# Minibinder mutations against a DUF2203 domain-containing protein

The target was a DUF2203 domain-containing protein from a Trueperaceae bacterium.

Target sequence: MFKLFSIEEANNMIPQVDALMGTMQEDLSDILRLRQEIADASSLSIEARNKAQELHFLVRDVQDIKVQLDNLGVFVKDVNAGLVEIPSQVGAEVVYLTWEKGQDSITHYHRLNEGTHLPLNVEPTTSSSIPQL

Starting binder sequence: EMSLKEAIFRLFEEFLTGNSSDFSDEAKYLIKEIKKHLKKSGDSGEEKAKKLEELEKSGNFSDLIFLFLELYDWALENE

This is the structural model for those sequences.
């Protein structure tokens, strides 16, 4: 069972989540760049060896960032878009709050069994709802 | 002929630069090559092949990217 966050608790995490996702995306881009640079270089050069060590470090750094997000209760949905989900609750219903990198705050959610994202200001068909902001 | 590490990085590039709605023919080929290498690598490789198959069925591209990084680390330790 994972922690369920209020909208306020989730929004308070956004600066940290934004920084972690930004570093993860930069690391993934650098991994691709370093692979190409190593392929273009002489395999015997000290430069190629140093780049390979940097590549390995970045692979570990991405894994560490994923663990940090998991420990926060934040789940990466789409690393390219920078989309994450944060478990929450509206009344008795568990929902996933959604955030995309670049947004200042959480604006959407979806139900556990649905792929449709709803704005936070849309009331569910039941009386249970996420507070409107 | 294609090494495990080469297949992993080509697939990694495909997922980071490609469209996420369907697996391309290149991605399907690379996944097949990765599974082939994993199945030759004993019980540890078989376990990872099963995880790859589960994620392939779910279509969760981000979890596949994270698995590919895990496989890269594993390949370095088993050289």
């Amino acid at each position: 069972m994972f922690k369920l966050f209020s909208i306020e608790e989730a929004n308070n995490m956004i600066p940290q989540v934004d920084a972690l996702m930004g570093t993860m995306q930069e690391d993934l881009s650098d991994i691709l760049r370093l692979r190409q640079e190593i392929a273009d270089a002489s395999s015997l050069s000290i430069e190629a060896r140093n780049k390979a060590q940097e590549l390995h470090f970045l692979v570990r750094d991405v894994q560490d960032i994923k663990v940090q997000l998991d420990n926060l209760g934040v789940f990466v949905k789409d690393v390219n878009a920078g989309l994450v989900e944060i478990p929450s609750q509206v009344g008795a219903e568990v929902v996933y709050l959604t955030w995309e990198k670049g947004q200042d705050s959480i604006t959407h959610y979806h139900r556990l069994n649905e792929g449709t994202h709803l704005p936070l200001n849309v009331e569910p068909t039941t009386s249970s709802s996420i507070p409107q902001l | 002929e294609m090494s495990l590490k080469e297949a992993i990085f080509r697939l990694f590039e495909e997922f980071l630069t490609g469209n996420s709605s369907d697996f391309s023919d290149e991605a399907k080929y690379l996944i097949k090559e990765i599974k082939k290498h994993l199945k030759k690598s004993g019980d540890s490789g078989e376990e990872k092949a099963k995880k790859l198959e589960e994620l392939e069925k779910s279509g969760n591209f981000s979890d596949l990217i994270f698995l590919f990084l895990e496989l890269y680390d594993w390949a370095l330790e088993n050289e």

Every structure and binding outcome described here was computed rather than measured.

## Trial 1: Glu13 to Met, Ser62 to Trp and Asp73 to Glu

In the starting binder, Glu13 rested against target Leu32, and Ser62 hydrogen-bonded to the backbone of target Lys77 and Val79. Binder Asp73 hydrogen-bonded to target His56 and formed a salt bridge with Arg60. With Met, Trp and Glu in their respective places, the binder was predicted to bind far less avidly. No reliable pose emerged. Trp may have been too bulky beside the target backbone, but this trial could not separate the mutations.

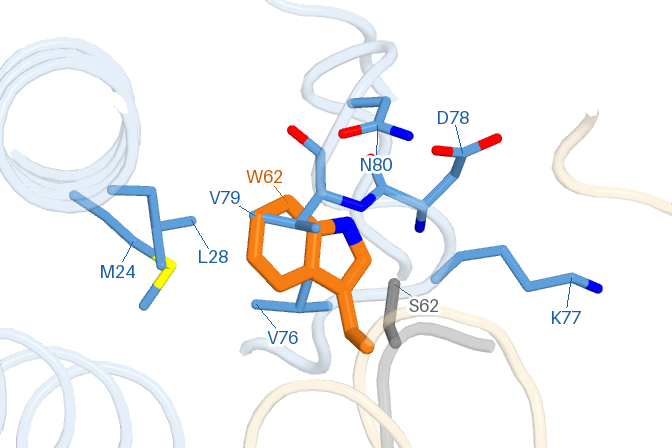
Ser62 to Trp, overlaid on the earlier pose near target Val76 to Asn80, with the old side chain gray, the new one orange and target residues blue. Dashes in these pictures mark polar contacts in a single prediction; some don't hold up in repeat predictions, and the text doesn't count them.

## Trial 2: Phe9 to Ile

Phe9, in the binder's first helix, packed against target Ile31, Arg35 and Leu55. Placing Ile there shifted predicted binding very unfavorably, and the binder could not be positioned with confidence. Ile branches close to the backbone, a shape that may have suited this helical site poorly.

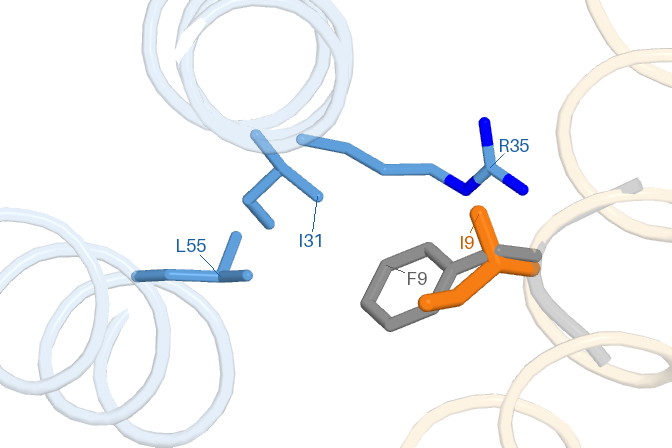
Phe9 to Ile, overlaid on the earlier pose beside target Ile31, Arg35 and Leu55.

## Trial 3: Asn60 to Glu, Ser62 to Phe and Asp73 to Trp

Binder loop residue Asn60 only grazed target Lys77. In the fourth helix, Ser62 bonded to the target backbone and Asp73 engaged target His56 and Arg60. The predicted effect of the combined mutations was strongly unfavorable, with no dependable complex. Replacing small polar groups with large rings plausibly cost hydrogen bonds and the salt bridge, though each mutation's share was unknown.

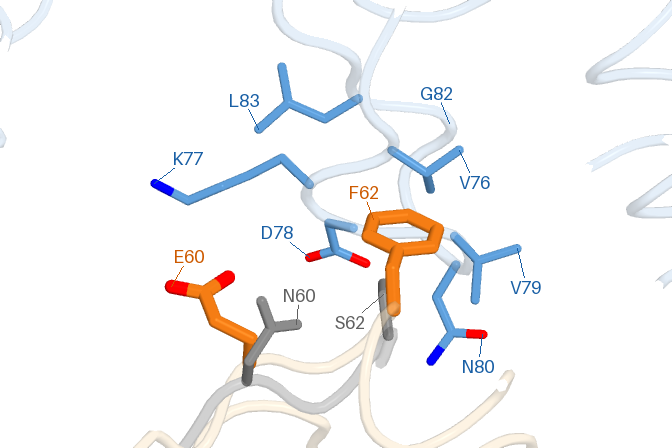
Ser62 to Phe and Asn60 to Glu, overlaid on the earlier pose near target Val76 to Asn80.

## Trial 4: Phe9 to Ala, Phe15 to Trp and Phe66 to Tyr

Binder Phe9 lay against target Ile31, Arg35 and Leu55, and the backbone of Phe15 hydrogen-bonded to target Asn80. Binder Phe66 nestled among target Met24, Val62, Lys66 and Val76. This variant was computed to bind far worse, and its placement was uncertain. Lost packing at position 9, added bulk at 15 or a hydroxyl in the largely nonpolar site around 66 could each have contributed.

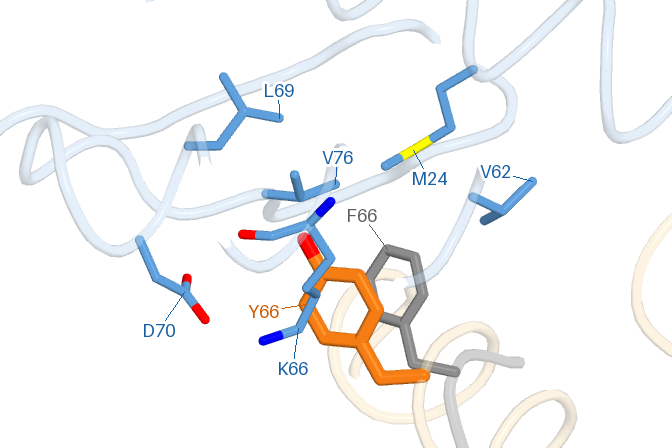
Phe66 to Tyr, overlaid on the earlier pose among target Met24, Val62, Lys66 and Val76.

## Trial 5: Glu13 to Gln

Binder Glu13, which touched target Leu32, became the similarly sized but neutral Gln. The complex was predicted to hold far less tightly than that of the running best, still the starting design. There was no trustworthy pose to inspect, but the negative charge may have mattered because target Arg35 lay nearby.

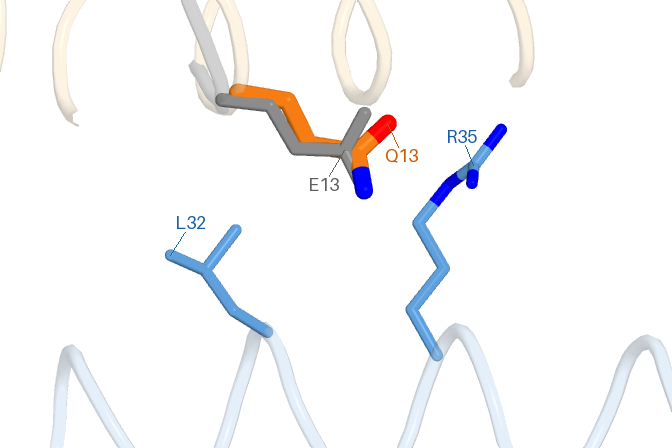
Glu13 to Gln, overlaid on the earlier pose beside target Leu32 and Arg35.

## Trial 6: Glu13 to Lys

This mutation reversed the charge of the same binder residue next to target Leu32. With Lys13, the binder was expected to bind far less avidly, and it again lacked a well-defined pose. Repulsion from target Arg35 was possible, although loss of the acid would more simply explain both Lys and Gln.

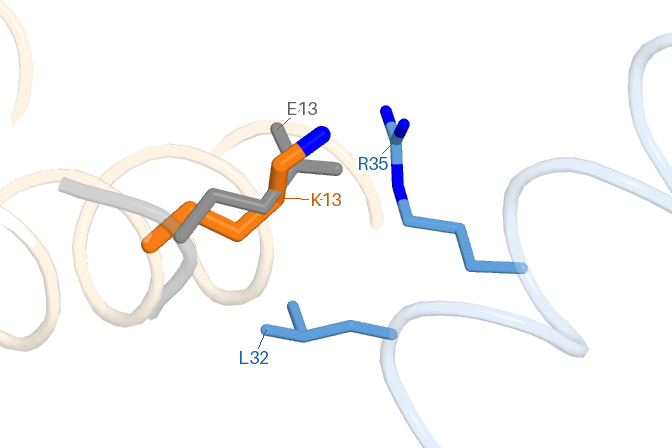
Glu13 to Lys, overlaid on the earlier pose beside target Leu32 and Arg35.

## Trial 7: Asp73 to Glu

Binder Asp73, the partner of target His56 and Arg60, was lengthened by one carbon. This left predicted binding about where it was, and the mutation was not kept. Glu73 leaned on target His56 and Val59 without the former hydrogen bond or salt bridge, suggesting that those bonds were dispensable or offset by packing.

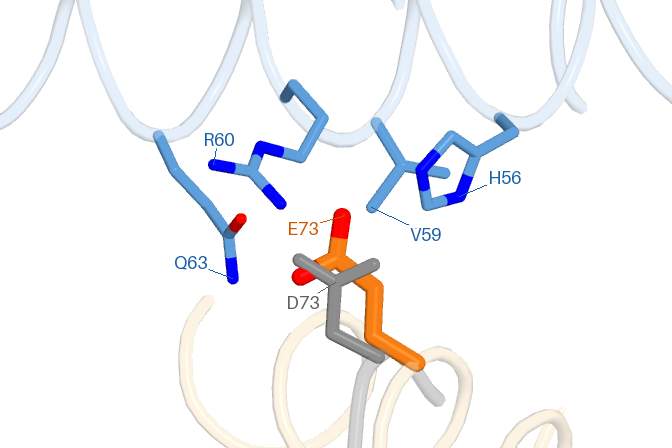
Asp73 to Glu, with target His56, Val59, Arg60 and Gln63.

## Trial 8: Ser62 to Phe

Binder Ser62, which bonded to the backbone of target Lys77 and Val79, was now mutated alone. The computed effect was strongly unfavorable, and no convincing pose was found. Phe lacked the hydrogen-bonding hydroxyl and probably crowded the target strand. This mutation could by itself have accounted for the result of trial 3.

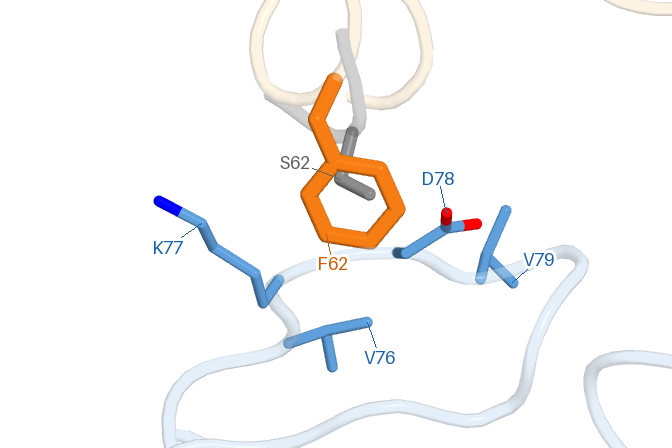
Ser62 to Phe, with target Val76, Lys77, Asp78 and Val79.

## Trial 9: Leu16 to Tyr

Leu16, in the binder's first helix, sat against target Leu28 and Leu32. The Tyr variant was predicted to bind far better and became the running best.

Tyr16 kept both leucine contacts and also reached target loop residues Val79 and Asn80, with its backbone hydrogen-bonding to Asn80. Binder Phe66 gained contact with target Val79 as well. The longer aromatic side chain probably filled the space between the target's helix and loop, letting one residue grip both.

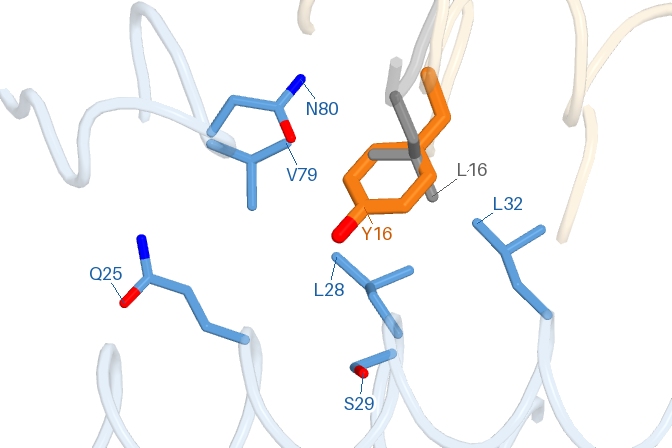
Leu16 to Tyr, with target Leu28, Leu32, Val79 and Asn80.

## Trial 10: Glu1 to Ser, Ser62 to Asn and Leu76 to Val

In the running best, binder Ser62 hydrogen-bonded to the backbone of target Val76 and touched Lys77. Binder Leu76 lay on target His56, while Glu1 had no lasting contact. The variant complex was predicted to bind more tightly, and all three mutations were carried forward alongside Tyr16.

Asn62 bonded to the backbone of target Val76 and Val79 and packed against Lys77 and Asp78. The binder's new Val76 still met target His56, Ser1 stayed uninvolved, and binder Phe12 lost contact with target Leu32. An amide can both donate and accept hydrogen bonds, which may have suited the exposed target backbone, but Asn62 was never tested alone.

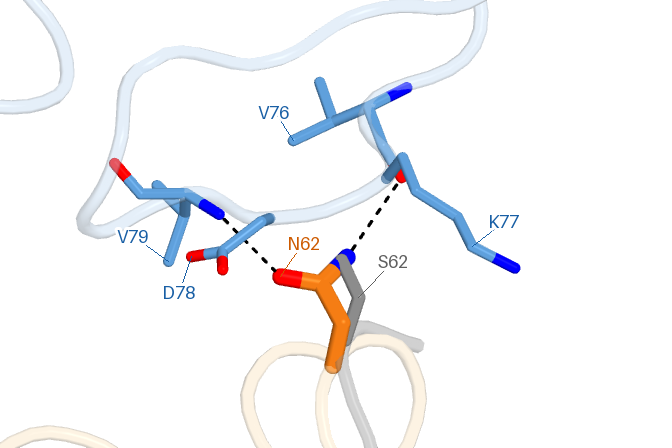
Ser62 to Asn, with target Val76, Lys77, Asp78 and Val79.

## Trial 11: Glu70 to His

Glu70, in the binder's fourth helix, only brushed target Gln63. With His there, the binder was expected to bind much as before, so the running best stood. His70 hydrogen-bonded to Gln63, but that bond may have done little more than replace bonds to water.

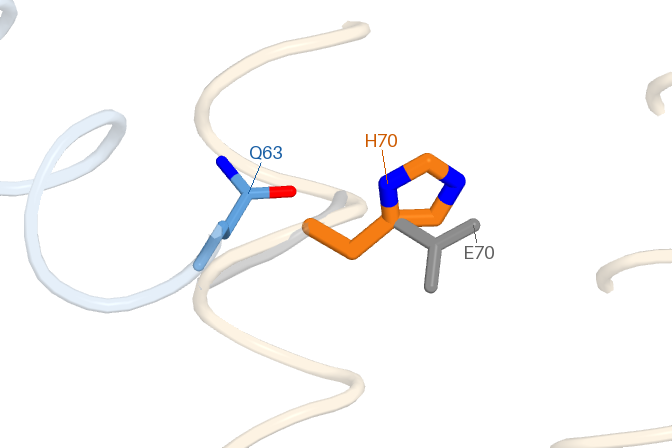
Glu70 to His, with target Gln63.

## Trial 12: Leu69 to Trp

Binder Leu69 fitted against Val59 and Val62 on a target helix. Putting Trp into the running best shifted modelled binding very unfavorably and left the pose unresolved. The large indole ring likely had too little room between the closely packed helices.

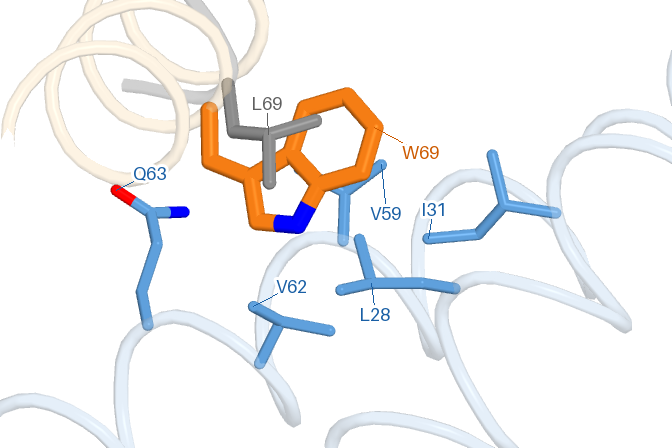
Leu69 to Trp, overlaid on the earlier pose among target Leu28, Ile31, Val59, Val62 and Gln63.

## Trial 13: Phe9 to Leu, Ser20 to Lys and Asp63 to Glu

Binder Phe9 now contacted target Ile31, Leu32, Arg35 and Leu55. Binder loop residue Ser20 had no stable partner, and Asp63 skimmed target Val76. Together the mutations had essentially no predicted effect and were not kept.

Leu9 retained only target Arg35 and Leu55, Lys20 formed a salt bridge with target Asp78, and Glu63 lightly touched target Lys66 and Val76. Binder Phe12 regained target Leu32, and Glu13 paired with target Arg35, although binder Arg10 also brought a like charge near that arginine. Gains and losses may have cancelled.

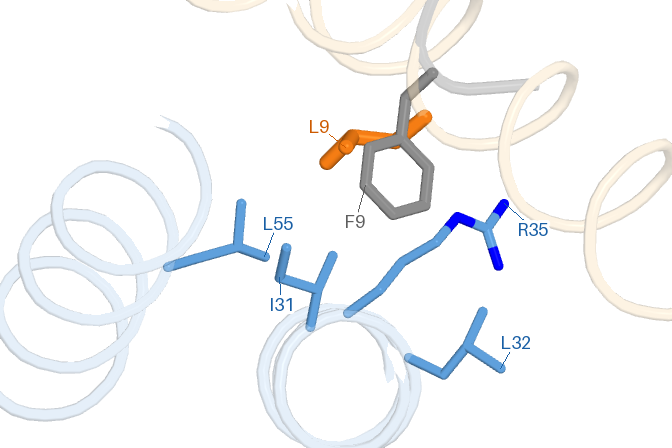
Phe9 to Leu, with target Ile31, Leu32, Arg35 and Leu55.

## Trial 14: Glu6 to Gln

Glu6, early in the binder's first helix, made glancing contact with target Arg35. The Gln variant was computed to bind about the same and was set aside. Gln6 had no persistent contact, suggesting that this acid, unlike Glu13, was peripheral.

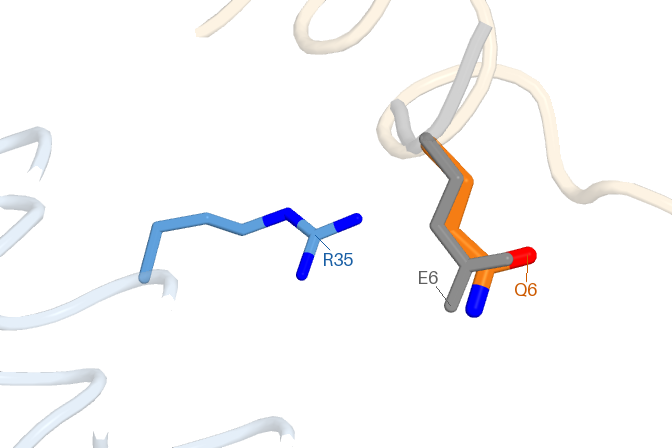
Glu6 to Gln, with target Arg35.

## Trial 15: Ser44 to Glu

Ser44 lay in the binder's third helix, away from the target. The Glu variant was predicted to bind about as tightly as the running best, which was retained. Glu44 also made no contact, probably explaining the tolerance. Binder Phe9 lost touch with target Leu32, for no evident reason.

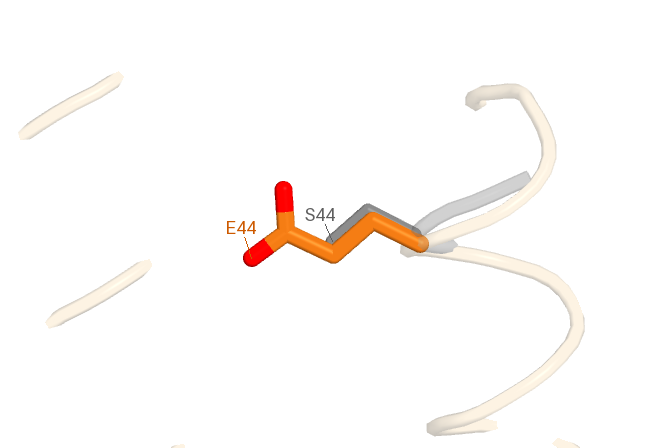
Ser44 to Glu, with no target residue close enough to draw.

## Trial 16: Asp63 to Glu

Binder Asp63, which scarcely reached target Val76, was mutated alone this time. With Glu63, the binder was expected to bind roughly as before, and Asp was kept. The longer side chain formed a salt bridge with target Lys66, perhaps too exposed to water to add much.

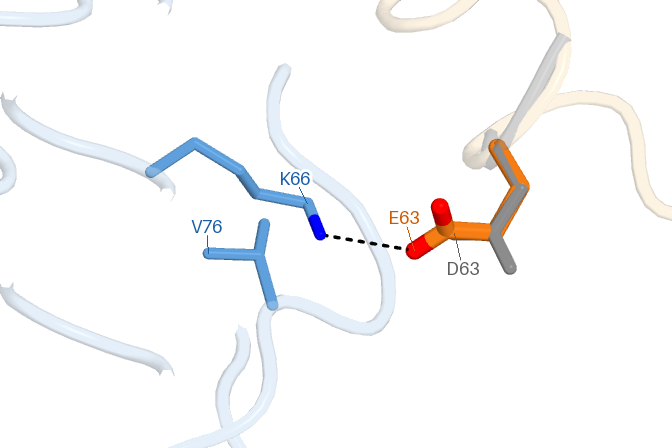
Asp63 to Glu, with target Lys66 and Val76.

## Trial 17: Glu6 to Gln, Phe9 to Leu and Arg10 to Ser

Binder Glu6 grazed target Arg35, Phe9 covered target Ile31, Leu32, Arg35 and Leu55, and Arg10 had no consistent contact. The mutations left predicted binding about where it was and were not adopted.

Leu9 again kept only target Arg35 and Leu55, while Gln6 and Ser10 just reached Arg35. Binder Phe12 gained target Leu32, Tyr72 gained target His56, and Glu13 formed a salt bridge with target Arg35. As in trial 13, other contacts may have compensated for the smaller residue at position 9.

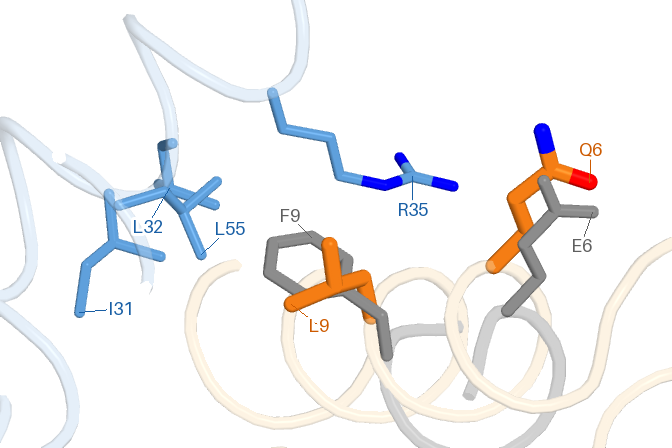
Phe9 to Leu and Glu6 to Gln, with target Ile31, Leu32, Arg35 and Leu55.

## The final design and what the predictions favored

The overall best came from trial 10 and carried Glu1 to Ser, Leu16 to Tyr, Ser62 to Asn and Leu76 to Val. Its interface was modelled with confidence, and it was predicted to bind far better than the starting design.

Final binder sequence: SMSLKEAIFRLFEEFYTGNSSDFSDEAKYLIKEIKKHLKKSGDSGEEKAKKLEELEKSGNFNDLIFLFLELYDWAVENE

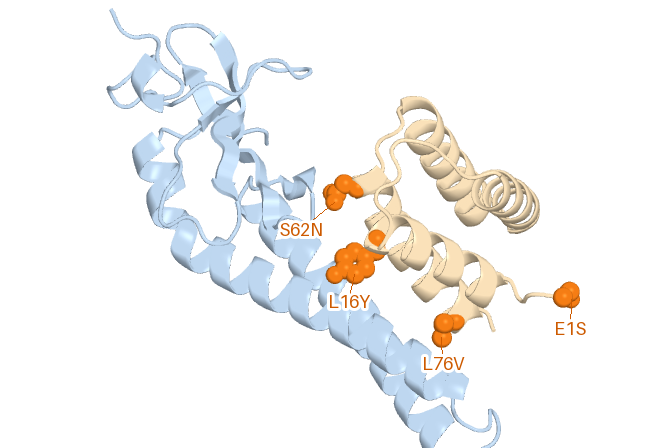
The whole final complex, with the target pale blue, the binder pale orange and side chains that differ from the start as orange spheres.

The predictions favored a largely hydrophobic face built from the binder's first and fourth helices. On the first, Phe9, Phe12 and Tyr16 together covered target Leu28, Ile31, Leu32 and Leu55. Tyr16, which also reached target Val79 and Asn80, gave the only gain traced to a single mutation. Position 13 favored Glu, probably for its charge near target Arg35. Position 9 accepted Phe, or Leu when accompanied by other mutations.

On the fourth helix, position 62 favored a small polar side chain, Ser or Asn, able to bond to the target backbone. Aromatic Phe66 and Tyr72 and aliphatic Leu69 covered the patch around target Val59 and Val62. Binder Asp73 and Glu77 supplied acids opposite target Arg60, with Glu also tolerated at 73.

The predictions argued against Ile at binder position 9, Gln or Lys at 13, a bulky ring at 62 and Trp at 69. Extra hydrogen bonds or salt bridges at the rim, as at positions 70 and 63, brought no clear predicted benefit.